# Fitting a helical minibinder to an SCP2 domain

The target is an SCP2 domain-containing protein from Acidimicrobiaceae, and the sequence used here may be just one domain of it. The site is a largely hydrophobic surface where two helical stretches lie alongside a short strand and its connecting loops.

Target sequence: MGKWLSQEWIDDTKALGGDMPVRPGLGAKINYLVTDGPEGDAQYFWVVEDGRLSDAGLGELEGAELQMTMTYEDARSIQTGSLDANTAFMQGKLKVTGSDMSKLLQLLPITSSPEYRTLETKLAELTEF

The starting binder, 79 residues long: MERLFRELVRLVRENPSELMARVAVFLYATTLVREYGLSEEEVRRELRRLARELPGVSPEEAEEMIEAALASLRRYFPN

Predicted structure:
Amino acid sequence: MGKWLSQEWIDDTKALGGDMPVRPGLGAKINYLVTDGPEGDAQYFWVVEDGRLSDAGLGELEGAELQMTMTYEDARSIQTGSLDANTAFMQGKLKVTGSDMSKLLQLLPITSSPEYRTLETKLAELTEF
Amino acid sequence: MERLFRELVRLVRENPSELMARVAVFLYATTLVREYGLSEEEVRRELRRLARELPGVSPEEAEEMIEAALASLRRYFPN
């Protein structure tokens, strides 16, 4: 069981995200900033290529197209499944900025899929919050 | 402007859903306001033009989506 926002959590995310269905042409490079946590701010990144997670890590990725910013509590709620990420986005709790905002629309078929919901459930089961 | 318009229409047509349409309208609104500095009246006109190209969106749904997008934009970028 990996602690949330740790390297083990990243490794679990990569393993599960790599098994997503291929969706040609849909992807983005995404930086995440989680603010106001008990140990301060945390940063991680995802690289999504053709619908699947091709890389992830702690820290900031140079050249990312999107920046996702949310508070620790909102991020925890999303990761545990008690807050829907799309709902959080429309409410301004998940703030999206970046150099290529059309990439957000490329992610939605992925994040709205039943396979993604399964991934979220499995990852939450492996994660110590 | 026209490149983004066409890309948003293409993405929604390839992956149709109410969520896709709503986000497309929001992203276009954001771009029109933040990058092009259009007035609210001009933004509404452009959003209606976009909504007409999105599958399964009635004129009534389009107006609701436009108002939701403008409300979300104010939450994202408060004055």

All the structures and binding effects described here are computed, and none has been measured. Each variant is built on the running best and compared with it, and substitutions are always in the binder.

At the start, the binder's first helix lies along target S102, L105 and Q106. Its second helix runs across target N86, F89, M101, L104, L105, L108 and P109, and its fourth reaches target M90 and G92.

## The middle of the second helix

Changing L to Y at position 27 is expected to hurt. The leucine rests against target M101 and L104, and with tyrosine there the binder can no longer be placed reliably. A large, rigid ring probably does not fit between the two surfaces, so the leucine stays for now.

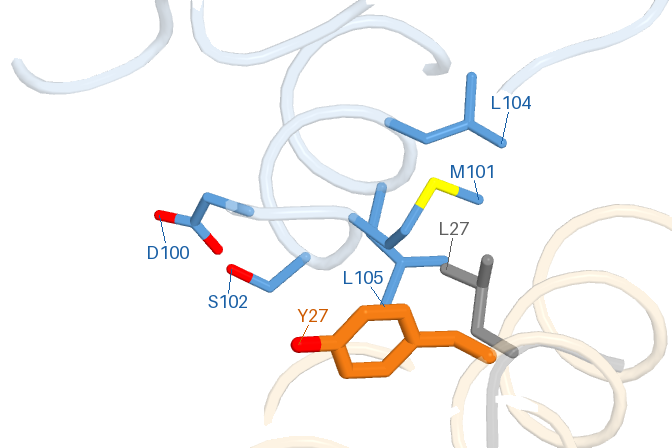
L to Y at position 27 near target M101, L104 and L105, with the old side chain in gray, the new one in orange and target residues in blue. Each close-up shows one of several predicted models, with close polar atoms joined by dashes; the text counts only contacts that most of the models share.

With L to A at position 27, the variant scores above the starting design and becomes the running best. Alanine keeps the contact with target M101 but gives up L104. Nearby, binder R22, V23 and A24 pick up target M90, L104 and L105 respectively, while binder M20 loses target P109 and binder S72 loses its hydrogen bond to the target M90 backbone. Together with the tyrosine result, this suggests that a small side chain lets the helix settle more snugly.

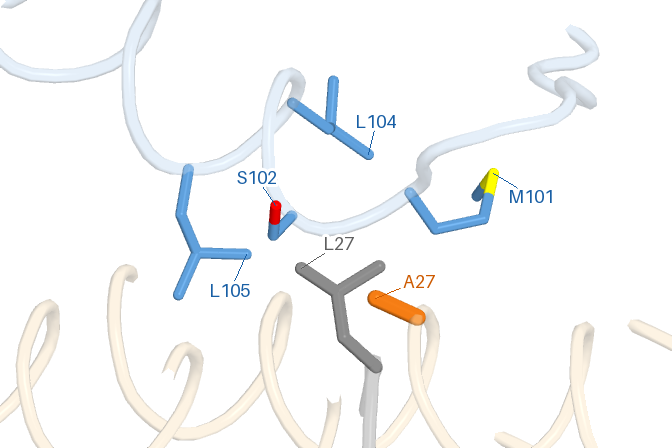
L to A at position 27, beside target M101, L104 and L105.

Next comes V to M at position 23, which is expected to help and is carried forward. Valine already meets target L104, L105 and L108. Methionine keeps these and extends to target F89, although binder A24 loses its contact with target L105. The longer, flexible side chain seems to fill this hydrophobic patch more completely.

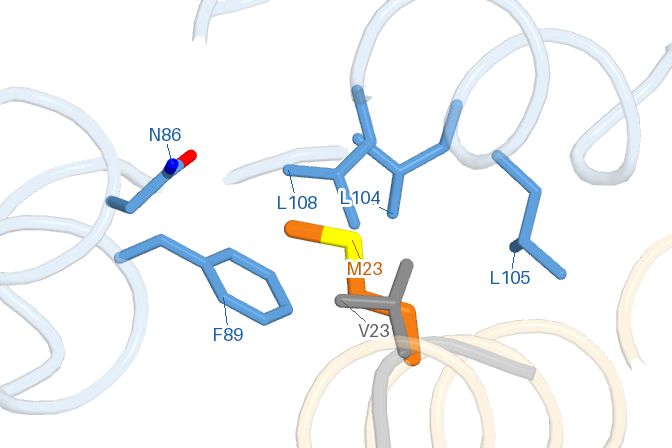
V to M at position 23, among target F89, L104, L105 and L108.

## The connecting loop and the fourth helix

The substitution N to A at position 15 scores far below the running best. This asparagine has no lasting target contact in the current design, yet without it the binding pose becomes uncertain. The contacts do not explain this, though asparagine may help shape the loop between the first two helices.

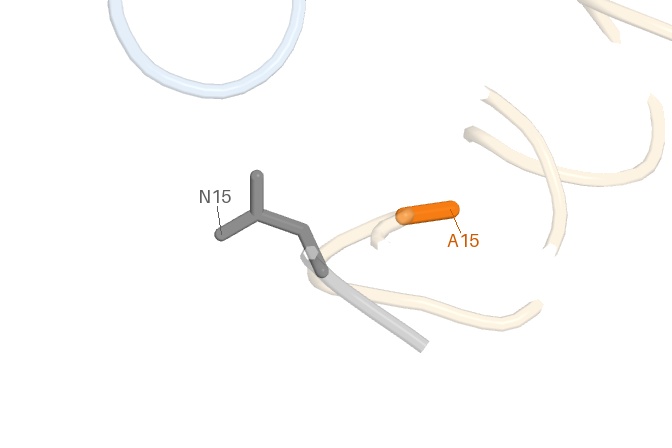
N to A at position 15, with the variant overlaid on the earlier design's pose and no target residue near enough to draw.

Swapping Y to F at position 76 is inferior by the score. The tyrosine lies against target G92 and K95 and hydrogen bonds to the backbone of target L94, while its own backbone bonds to K95. Phenylalanine holds none of these steadily, and binder F77 also loses target T97. Since only a hydroxyl is removed, that group plausibly helps position this end of the binder.

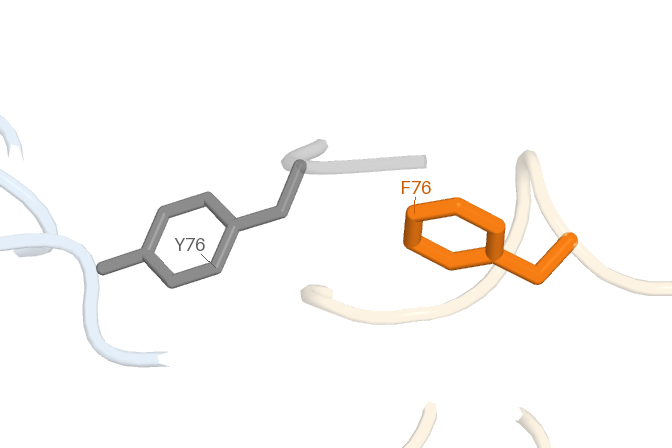
Y to F at position 76, with the old binder overlaid on the new pose and no target residue near enough to draw.

At the same site, Y to L at position 76 is expected to hurt a great deal. Leucine still reaches target K95, but the G92 contact and the hydrogen bonds disappear. It has neither a hydroxyl nor a flat ring, and both may be useful against the target's exposed backbone. Tyrosine is retained.

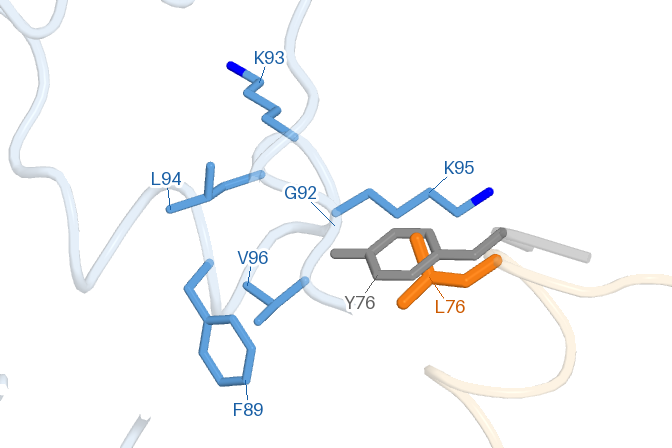
Y to L at position 76, beside target G92, L94 and K95.

## The first helix and its neighbours

Combining L to H at position 11 with T to W at position 31 gives a variant that scores far below the running best. Binder L11 spans target S102, L105 and Q106, whereas binder T31 only grazes target M101. After the change, no dependable pose emerges. A polar histidine could spoil the packing, or a bulky tryptophan could crowd the interface, but the pair cannot be separated.

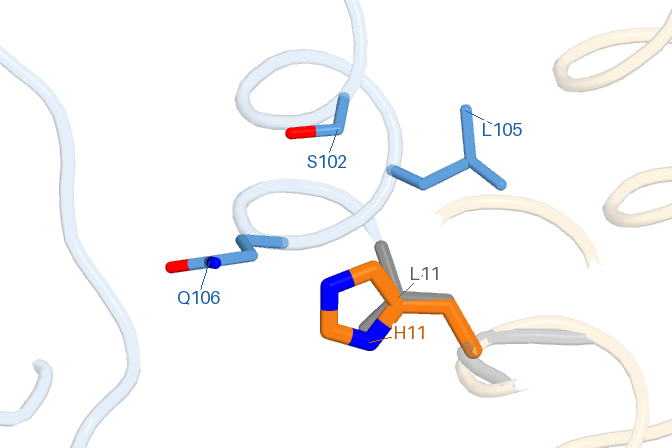
L to H at position 11 near target S102, L105 and Q106, with the variant overlaid on the earlier design's pose.

Changing E to R at position 7 is far inferior by the score. Glutamate only brushes target S102 and Q106, while arginine contacts S102 and forms a salt bridge with target D100. These gains do not account for the outcome, and they show that a new salt bridge is no guarantee of better predicted binding.

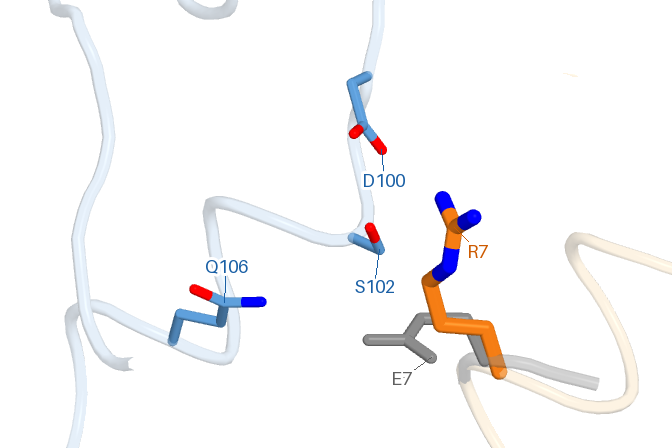
E to R at position 7, near target D100, S102 and Q106.

## The surface around target F89 and M90

The variant with M to I at position 23 scores far below the running best. Both side chains touch target F89, L104, L105 and L108, so the contacts alone give no reason. Shape may matter: isoleucine, like the original valine, branches close to the backbone and cannot bend into the patch as methionine can.

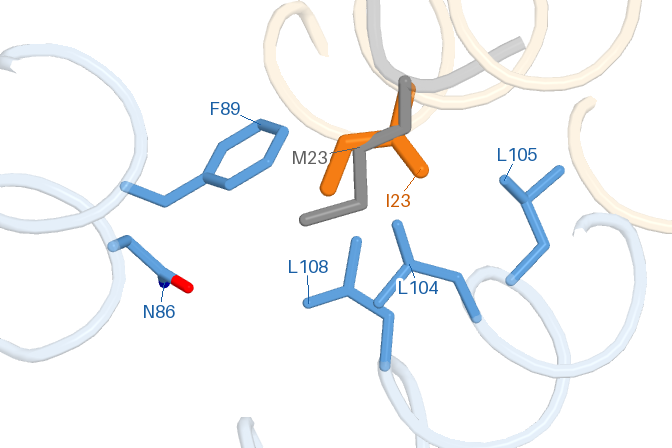
M to I at position 23, among target F89, L104, L105 and L108.

Substituting L to H at position 19 is expected to hurt. Leucine bridges target N86, M90 and L108, but histidine retains only L108. Its flat, polar ring is probably a poorer match for this mostly nonpolar surface.

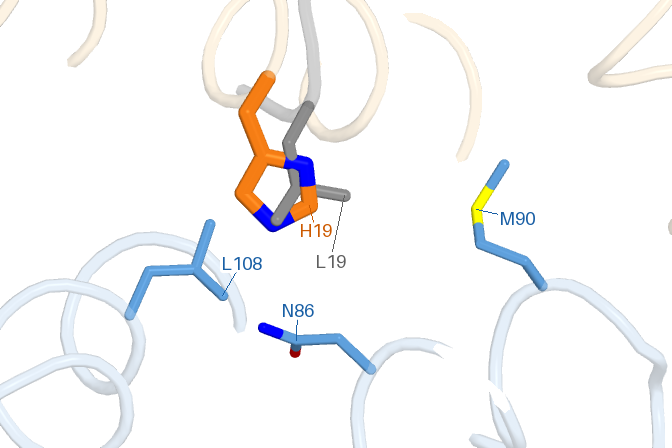
L to H at position 19, near target N86, M90 and L108.

Together, R to F at position 22 and F to Y at position 26 are superior by the score, and both enter the running best. Where arginine only skims target M90, phenylalanine lies against both F89 and M90. At position 26, tyrosine keeps target F89 and M101, adds V96 and hydrogen bonds to the V96 backbone. Elsewhere, binder R34 gains target T97 as binder F77 loses it, and binder Y76 gives up its bond to the target L94 backbone. Added hydrophobic cover and a partner for the target's strand are both plausible benefits, but neither substitution is tested alone.

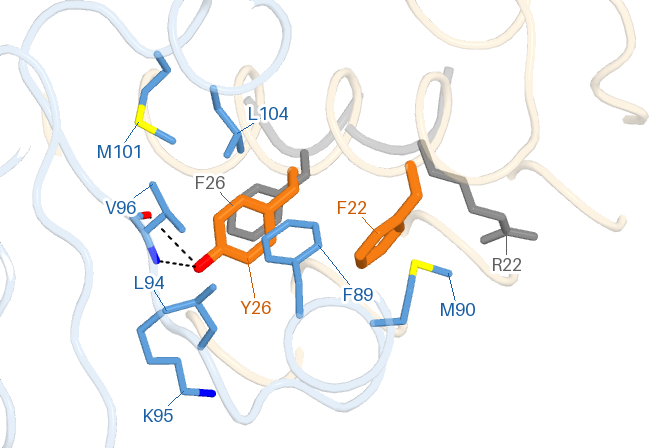
R to F at position 22 and F to Y at position 26, with target F89, M90, V96 and M101.

## The surface around target S102 and L105

Changing L to T at position 4 is expected to hurt substantially. Leucine touches target S102, and the shorter threonine has no stable target contact. Binder Y26 also loses its packing against target V96, although binder M20 regains target P109. These distant changes suggest that the leucine helps set how the whole binder sits.

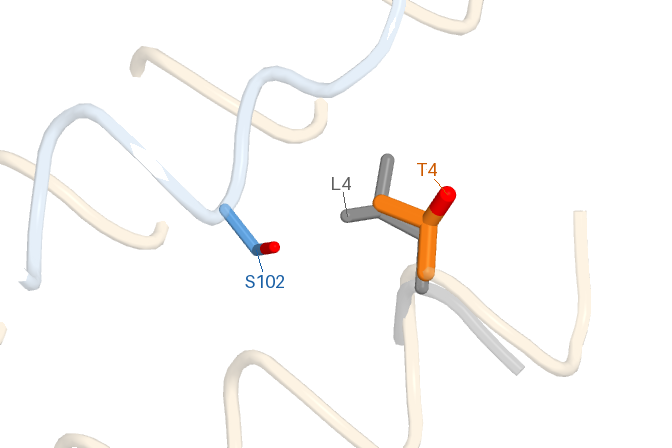
L to T at position 4, beside target S102.

With L to I at position 8, the variant scores below the running best. Leucine reaches target S102 and L105, while isoleucine keeps only L105. Binder M20 again picks up target P109. The isomers are similarly hydrophobic, so the position of the branch is the likely difference.

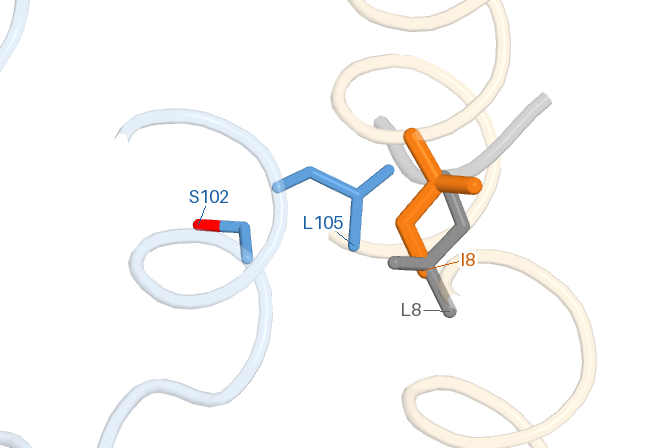
L to I at position 8, beside target S102 and L105.

## Along the second helix

The pair M to R at position 20 and T to M at position 30 is far inferior by the score. Binder M20 covers target L105 and L108, and arginine holds only L108. Position 30 touches target T97 and M101 with either side chain, while binder R34 loses T97. Putting a charge against leucines could be costly, but this variant alone cannot assign the loss.

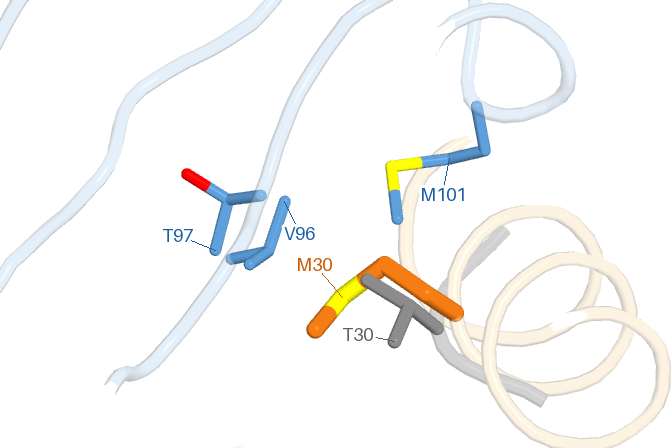
T to M at position 30, near target V96, T97 and M101.

The substitution A to T at position 24 scores far below the running best. Either residue makes only glancing contact with target L105, but binder L4 now loses target S102. The local contacts explain little. Threonine's branched side chain may disturb the helix or its packing within the binder.

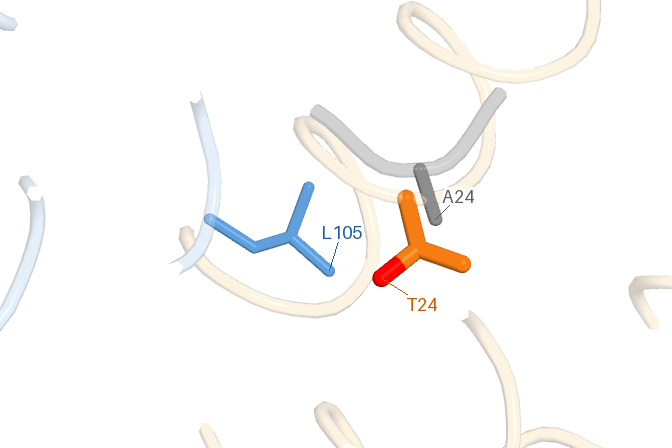
A to T at position 24, beside target L105.

Making L to F at position 19 along with F to M at position 22 is expected to hurt badly. Position 19 keeps target N86 and L108 but loses M90, and position 22 keeps M90 but loses F89. Binder Y26 no longer packs against target V96, while binder E7 gains target S102. Both new residues are hydrophobic, so poorer fit is the likely cause, though either could be responsible.

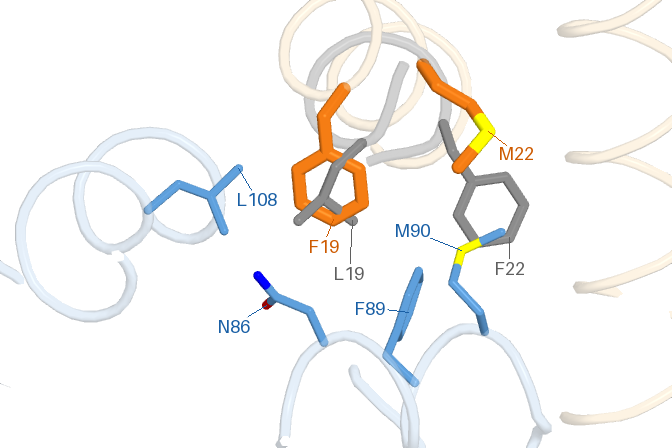
L to F at position 19 and F to M at position 22, near target N86, F89, M90 and L108.

On its own, T to M at position 30 scores above the running best and is kept. Methionine meets target T97 and M101, just as threonine does. Binder M20 gains target P109, and binder F77 gains target K95 and T97, while binder R34 loses T97. The longer side chain may seat the binder better against the strand. This result also points to arginine at position 20 as the problem in the earlier pair.

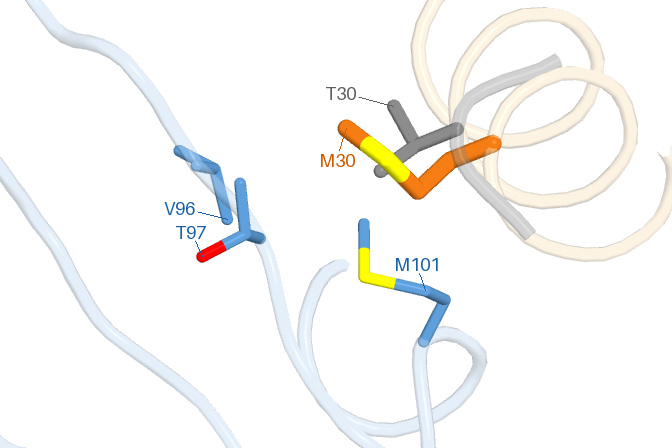
T to M at position 30, beside target V96, T97 and M101.

## What the predictions favor

That variant is the best overall. It carries F22, M23, Y26, A27 and M30, scores far above the starting design and has a confidently predicted interface.

Final sequence: MERLFRELVRLVRENPSELMAFMAVYAYAMTLVREYGLSEEEVRRELRRLARELPGVSPEEAEEMIEAALASLRRYFPN

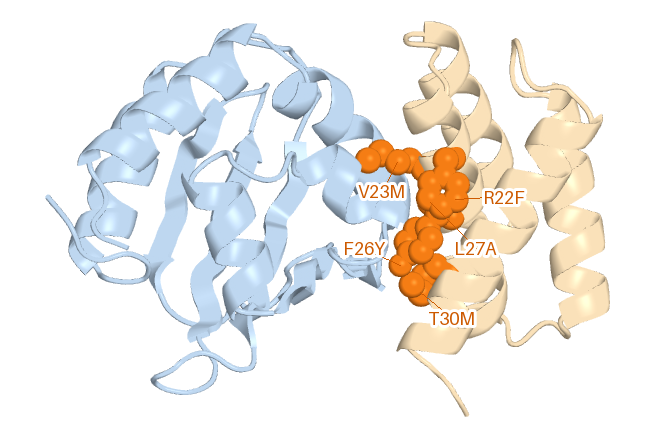
The whole final complex, with the target in pale blue, the binder in pale orange and side chains that differ from the start as orange spheres.

The predictions favor a hydrophobic second helix with carefully matched side chains. Binder L19 and M20 cover the area around target L108, flexible M23 reaches from target F89 to L105, and M30 meets target T97 and M101. Binder positions 24 and 27 do best with alanine. The aromatic residues F22 and Y26 are favored as a pair, with the tyrosine bonding to the target V96 backbone.

Around that core, the predictions favor keeping binder L4, L8 and L11 along the target's S102 and L105 surface, Y76 beside target G92 and K95, and N15 in the loop. They argue against bulk at binder position 27, branching near the backbone at 4, 8, 23 and 24, histidine at 19, and arginine at 7 or 20. This target appears to want a close fit, which similar hydrophobicity alone does not provide.